# Substitutions in a minibinder against a RimI-like acetylase

The target is the ribosomal protein S18 acetylase RimI-like enzyme.

Target sequence: MIQPIRIRRAHAGDAPRLKAILQDSFESTWLPVLTPAAAASYRIEARGARYVEDSLEAFRVAEVEDVVAGFVHWQDDFVEGLHVHGDHRRQGVGRLLMDCAERAMALEGFAAARLETDSFNVASQAFYLGRGYAEQARYPDEEWDSGFTTILYVKRLDRGRDPGAE

Starting binder sequence: MEELLERLEELMEALGVDEDMADLIADIVEKKFNKANADEFEEFLERVMDVLESYVGEDEESEELYEEIREVLEEIFEEKEAQ

Predicted starting complex, target first:
């Protein structure tokens, strides 16, 4: 049985769950590639908490059986964040969240959607490539001082049409 | 303004727009109302009508809903110009 996924605005009551989702993303994505010393020196939990508290009103969340399973955050034509809890991966949550962001960007008149991911994150790259994004640039990852490469992905949008109407 | 946005959502759902998309459109209309200048807002509302046109069938009911939506958006634009 496929459970319906509902997309809605985030609200203040979601904050604890959103922070847990960010922590899960750190543990599954970054922690395996950081040295123990680097992992200890980064206070990811506190940074994630600040991000959620600062940006909550701009998030759209996906609910599965009344549980927030993931969220998306974008500004203008740039996807700032897309995170799906490990317990809910490969259930279409990320796809629906990105559909929401891209439909909003197209409605607002943007010709393309942009986002960044890291060169070590093969799963993320495969996900965006499968959605029609293409690599446009690479540059050093200066935020984490990690020595990794950041990849800019871009996808052209079909402005003025709602794909859901089909 | 809140009543107009609620009416807009109801009309879009009646036209066949799914609930999540109708909520998203209304949210963006409110955001643009507060942030865009009048010319940009008018241009945006025209895009909303263009997107919604794909939901209009050959039946009189869908055409009437589409026109009612246009009227609501015109009222919203009038409130924008009154700012």
């Amino acid at each position: 049985m496929i459970q319906p996924i509902r997309i809605r605005r985030a609200h203040a009551g979601d904050a604890p769950r959103l922070k847990a989702i960010l922590q899960d993303s750190f543990e599954s994505t970054w922690l395996p590639v950081l040295t123990p010393a680097a992992a200890a020196s980064y206070r990811i939990e506190a940074r994630g908490a600040r991000y959620v508290e600062d940006s909550l009103e701009a998030f759209r969340v996906a609910e599965v059986e009344d549980v927030v399973a993931g969220f998306v955050h974008w500004q203008d034509d740039f996807v700032e964040g897309l995170h799906v809890h490990g317990d809910h991966r490969r259930q279409g949550v990320g796809r629906l969240l990105m559909d929401c962001a891209e439909r909003a960007m197209a409605l607002e008149g943007f010709a393309a959607a942009r986002l960044e991911t890291d060169s070590f994150n093969v799963a993320s790259q495969a996900f965006y490539l499968g959605r029609g994004y293409a690599e446009q640039a690479r540059y050093p990852d200066e935020e984490w001082d990690s020595g990794f490469t950041t990849i800019l992905y871009v996808k052209r949008l079909d402005r003025g049409r709602d794909p859901g109407a089909e | 303004m809140e009543e107009l946005l609620e009416r807009l959502e109801e009309l879009m759902e009646a036209l066949g727009v799914d609930e999540d998309m109708a909520d998203l459109i209304a949210d963006i209309v409110e955001k643009k109302f507060n942030k865009a200048n009048a010319d940009e807002f008018e241009e945006f509302l025209e895009r909303v009508m263009d997107v919604l046109e794909s939901y209009v069938g050959e039946d009189e009911e869908s055409e009437e809903l589409y026109e009612e939506i246009r009227e609501v958006l015109e009222e919203i634009f009038e409130e924008k110009e009154a700012q």

Binding was never measured, and every structure and outcome described here is a computed prediction.

## Binder helices 2 and 3

The first variant, D27G/R47Q, was predicted to weaken binding greatly. In the starting binder, D27 on helix 2 formed salt bridges with target R9 and R60, while R47 on helix 3 hydrogen-bonded to the backbone of target L107 and E108. Glycine cannot make salt bridges, and glutamine is shorter than arginine and uncharged. The variant could not be placed reliably on the target, and either substitution could have been responsible.

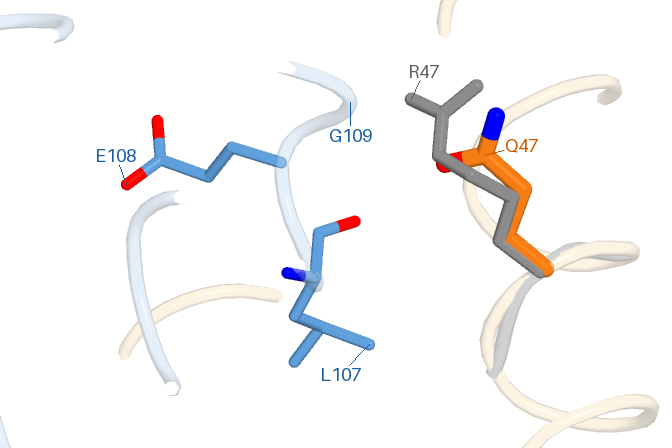
R47Q overlaid on the earlier design's pose near target L107, E108 and G109, with the old side chain gray, the new one orange and target residues blue. Only one of the repeated predictions is pictured each time, with dashes for its possible hydrogen bonds; the description keeps to bonds found in a majority of the models.

Predicted affinity fell sharply with L24W/Y55S. Binder L24 had rested against target R60, C100 and A104, and Y55 had hydrogen-bonded to target D162. No dependable binding arrangement emerged. Tryptophan may have been too bulky for the leucine's place, and serine too short to reach D162.

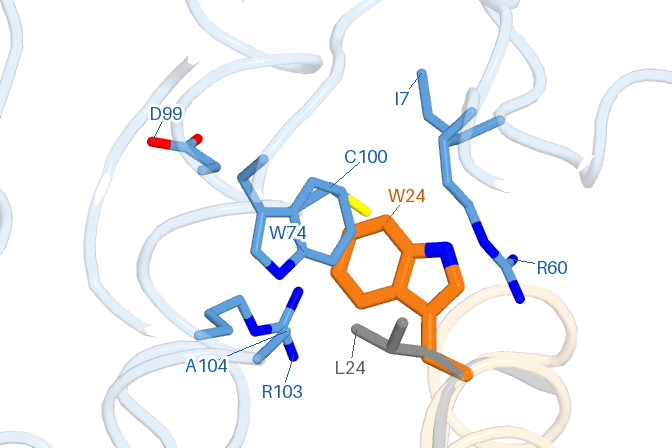
L24W overlaid on the earlier design's pose, with target I7, R60, W74, C100, R103 and A104.

D27Y/V51H was disfavored by the calculation. Binder Y27 still lay against target R9 and R60, but a neutral ring could not preserve the salt bridges. On helix 3, H51 kept the valine's contact with target L107 but not with D162, and binder M21 and Y55 also lost interactions with that end of the target. Both changes plausibly contributed.

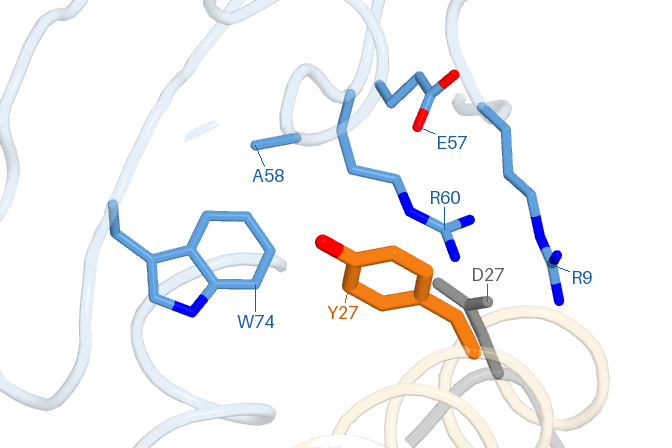
D27Y with target R9, E57, A58, R60 and W74.

D20N/R47E brought a large drop in predicted affinity and left the binder's position uncertain. Binder D20 had paired with target R6, a salt bridge that neutral asparagine cannot form. Glutamate at 47 cannot donate hydrogen bonds to backbone carbonyls as arginine does, and it might also be repelled by target E108.

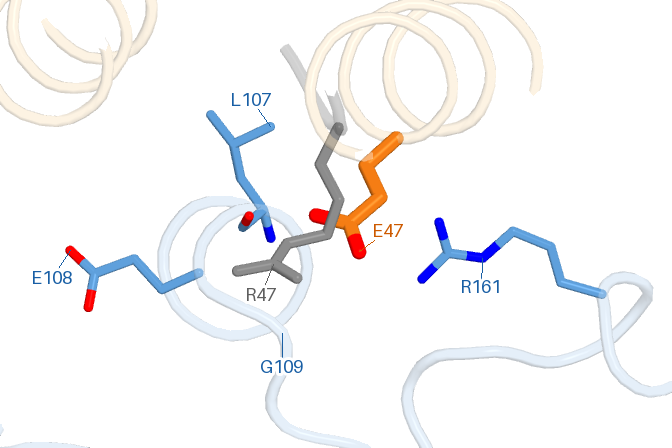
R47E with target L107, E108, G109 and R161.

The calculation strongly disfavored D27Y/R47N. No reliable complex was found, although D27Y had allowed one alongside V51H. That difference suggested a cost to losing binder R47, perhaps because asparagine was too short to reach the target backbone.

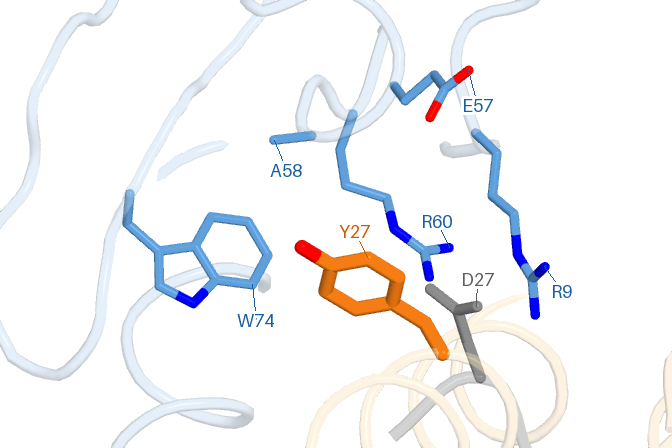
D27Y with target R9, E57, A58, R60 and W74.

## Along binder helix 2

A26V/K32Q was predicted to weaken binding. Binder position 26 had no lasting target contact as either residue, while Q32 only grazed target E108, against which the lysine had rested. Farther away, binder I28 gained contact with target L107, but D18 lost its salt bridge to R103 and M21 came away from R103 and D162. The binder may have shifted as a whole.

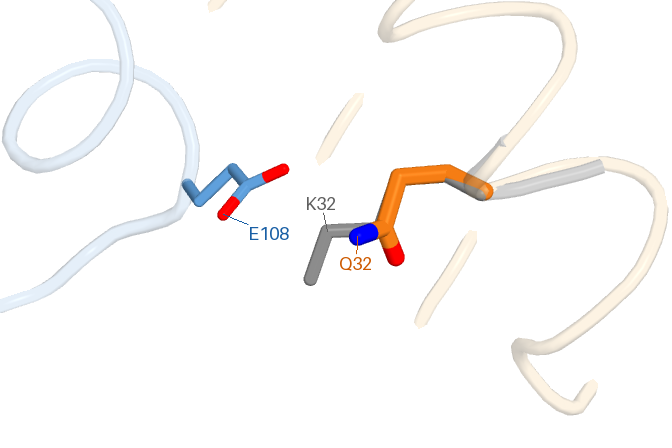
K32Q beside target E108.

With E19I/L24T, predicted affinity fell steeply. Binder E19 had made no consistent target contact in the starting design, so suspicion fell mainly on position 24. Threonine is smaller and more polar than leucine and would probably cover target C100 and A104 less well, though the modelled complex was too uncertain to show this.

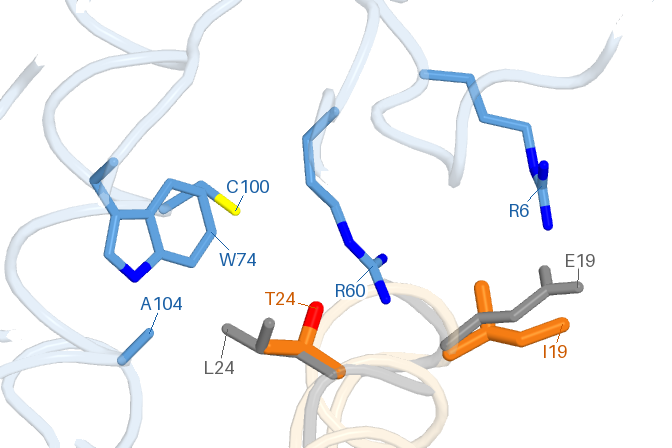
L24T and E19I overlaid on the earlier design's pose, with target R6, R60, W74, C100 and A104.

M21Y/D50A was predicted to strengthen binding. Binder Y21 touched the same target residues as the methionine, R103 and D162, and its flat ring may have offered the arginine a better surface. Position 50 on helix 3 had no lasting contact before or after, though alanine suits a helix and removed a negative charge. Binder Y55 lost its contact with target A165. Neither substitution could be credited alone, and both were carried forward in the best design so far.

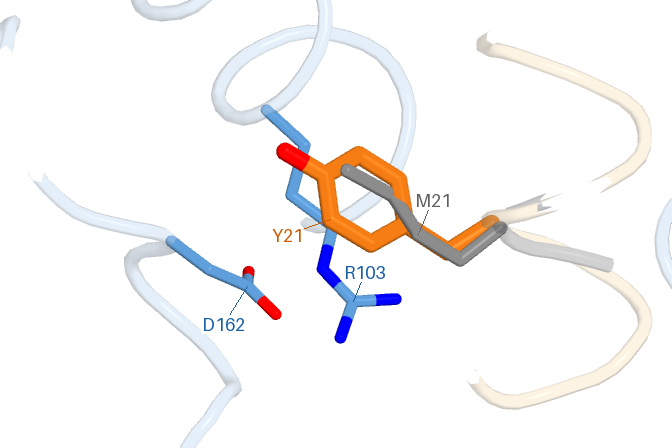
M21Y with target R103 and D162.

On that background, E19L/I25E was heavily disfavored. Binder E19 now formed a salt bridge with target R6, which leucine could not keep. I25 had touched target L107, so glutamate put a charge where a hydrophobic contact had been. Either could explain why no trustworthy complex was obtained.

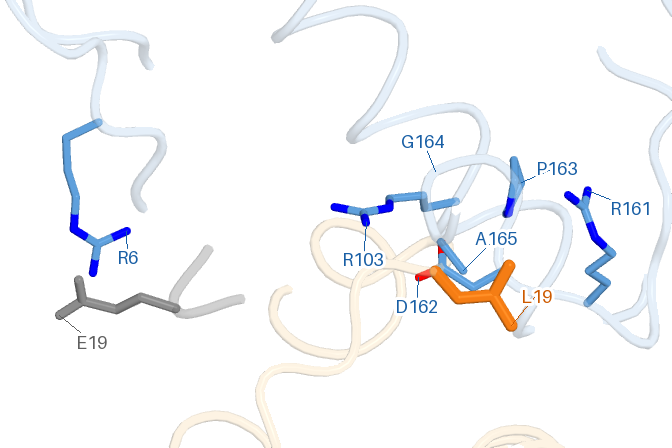
E19L overlaid on the earlier design's pose, with target R6, R103 and R161 through A165.

Predicted affinity fell with D20Q/Y21H. Binder D20 had made a salt bridge with target R6 and a hydrogen bond to the backbone of I7. Glutamine touched both residues but kept neither bond, and the salt bridge from binder E19 to R6 disappeared too. H21 retained the tyrosine's contacts and added a hydrogen bond to target D162, but the losses around R6 probably outweighed it.

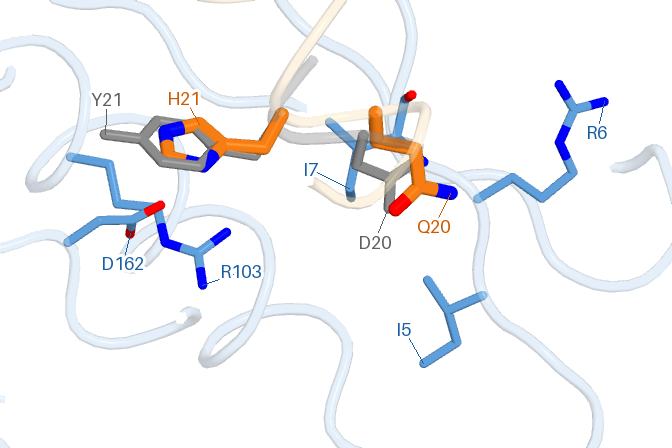
D20Q and Y21H with target I5, R6, I7, R103 and D162.

## Around target L107, E108 and D76

The calculation favored K32M/E46G. Binder K32 had by then formed a salt bridge with target E108, which methionine merely brushed, and position 46 on helix 3 had no lasting target contact as either residue. The local contacts therefore did not explain the gain. Elsewhere, binder K35 gained a salt bridge with target D76, I28 reached L107 and D20 settled against R6, suggesting a modest reseating. This variant became the best design so far.

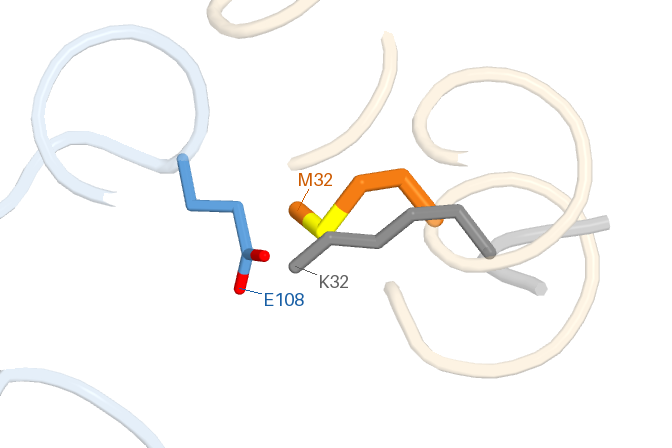
K32M beside target E108.

L24T/I28V was predicted to weaken binding substantially. Binder V28 kept the isoleucine's contacts with target A104, L107 and E108, whereas T24 held on to A104 but lost R60 and C100. Binder R47 also lost contact with target G109, and a new salt bridge from E30 to target R9 did not compensate. As with the earlier L24T variant, threonine seemed too small for this site.

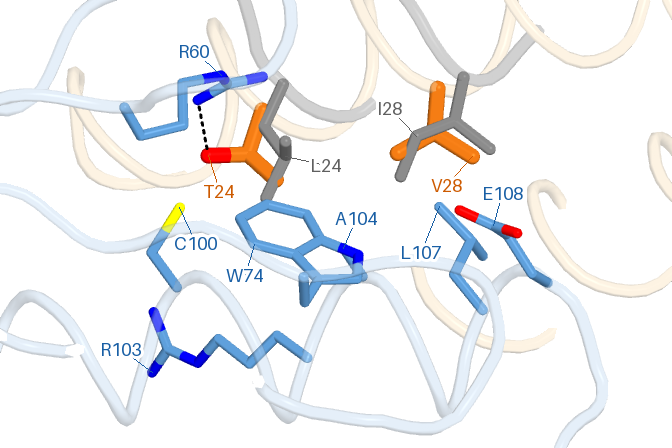
L24T and I28V with target R60, W74, C100, R103, A104, L107 and E108.

A large loss of predicted affinity followed D18S/K31P, and the binder could not be positioned with confidence. In the best design so far, binder D18, in a loop, paired with target R103, and K31 paired with target E108. Neither replacement could form a salt bridge, and proline may also have distorted helix 2.

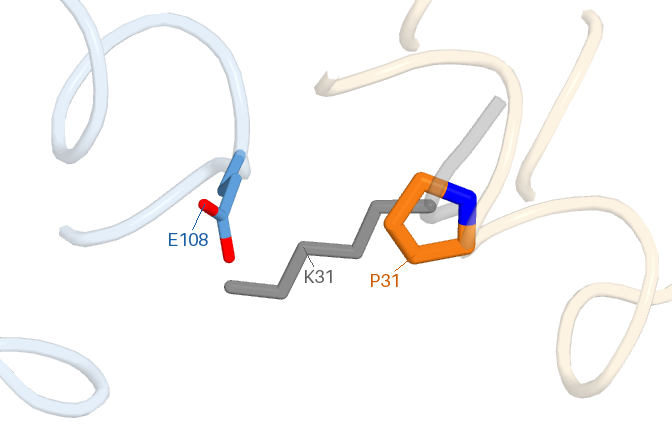
K31P overlaid on the earlier design's pose beside target E108.

K35F/Y55N was also strongly disfavored by the calculation. Phenylalanine removed the charge that binder K35 had offered target D76, and asparagine probably lacked the reach of Y55 toward target D162. With no reliable complex, the two effects could not be separated.

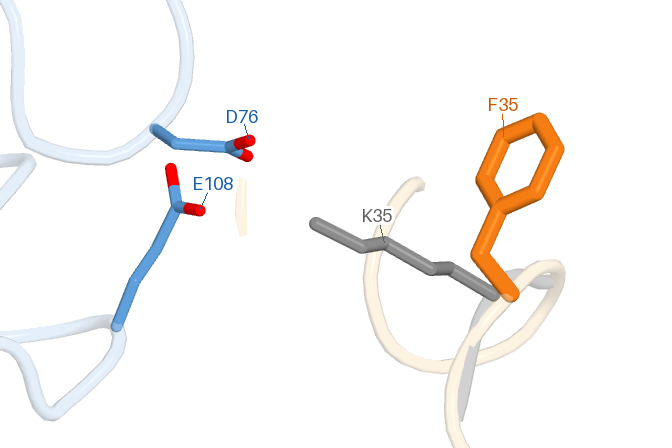
K35F overlaid on the earlier design's pose, with target D76 and E108.

Y21M/R47Q made predicted affinity fall sharply and gave no credible binding arrangement. Methionine at binder position 21 had supported a complex in the starting design, so the likelier cause was the loss of R47 and its hydrogen bonds to the backbone of target L107 and E108. Undoing the tyrosine may have added to the cost.

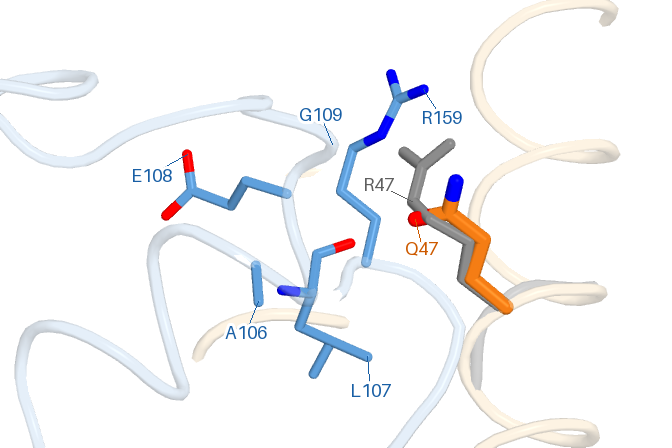
R47Q overlaid on the earlier design's pose, with target A106 through G109 and R159.

E13I/F44V was predicted to strengthen binding. Binder position 13, on helix 1, had no lasting target contact either way. On helix 3, F44 had leaned on target L107, which the smaller valine hardly reached, and binder I25 and V48 lost contact with L107 as well. These losses did not account for the gain, which may have come from a change in how the binder's helices fitted together. Both substitutions were kept.

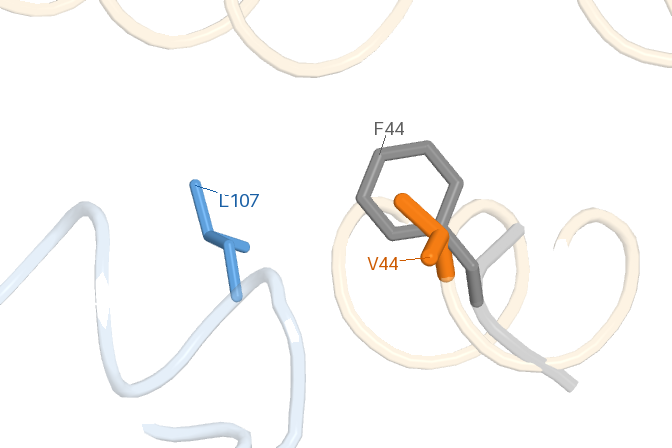
F44V beside target L107.

## The whole complex

The best design overall was E13I/M21Y/K32M/F44V/E46G/D50A. Its predicted affinity was far above that of the starting binder, and its interface was modelled with confidence.

Final binder sequence: MEELLERLEELMIALGVDEDYADLIADIVEKMFNKANADEFEEVLGRVMAVLESYVGEDEESEELYEEIREVLEEIFEEKEAQ

Binder helix 2 ran from target R6 past R9, R60 and A104 to E108 and D76. On helix 3, R47 held the backbone of target L107 and E108, while A50, V51 and Y55 lay along the target loop from G160 to A165.

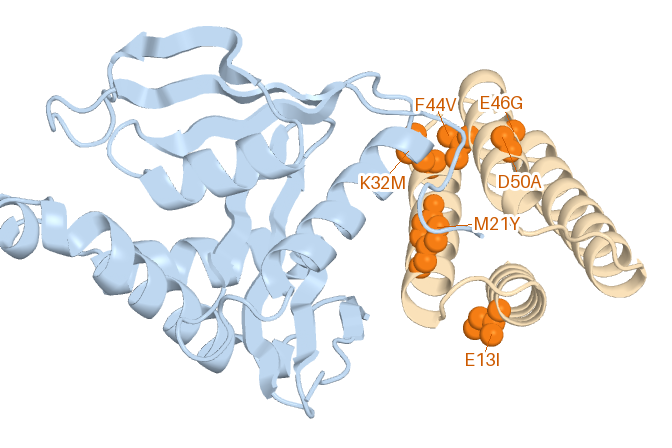
The final complex, with the target pale blue, the binder pale orange and side chains that differ from the start as orange spheres.

## What this target wants from a binder

The predictions favor acidic side chains facing the target's strand arginines: binder E19 and D20 for R6, D23 for R60, and D27 for R9 and R60. Variants that neutralized position 19, 20 or 27 were disfavored, even where the replacement still touched the arginine. At the other end of helix 2, the favored design placed K31 and K35 opposite target E108 and D76, while a lysine at 32 was dispensable.

Between these charges, the predictions favor leucine at binder position 24 against target R60, C100 and A104, with hydrophobic I28 alongside and tyrosine at 21 against R103 and D162. On helix 3, they favor arginine at 47 for the target backbone, valine at 51 and tyrosine at 55 for D162. A large ring at 44 was not needed.

The changes to avoid, according to the predictions, are replacing R47, making L24 much larger or smaller and more polar, shortening Y55, or putting a charge at 25 or a proline in helix 2. Because substitutions were always tested in pairs, each of these preferences is an inference, best supported at positions such as 24, 27 and 47, where several different variants agreed.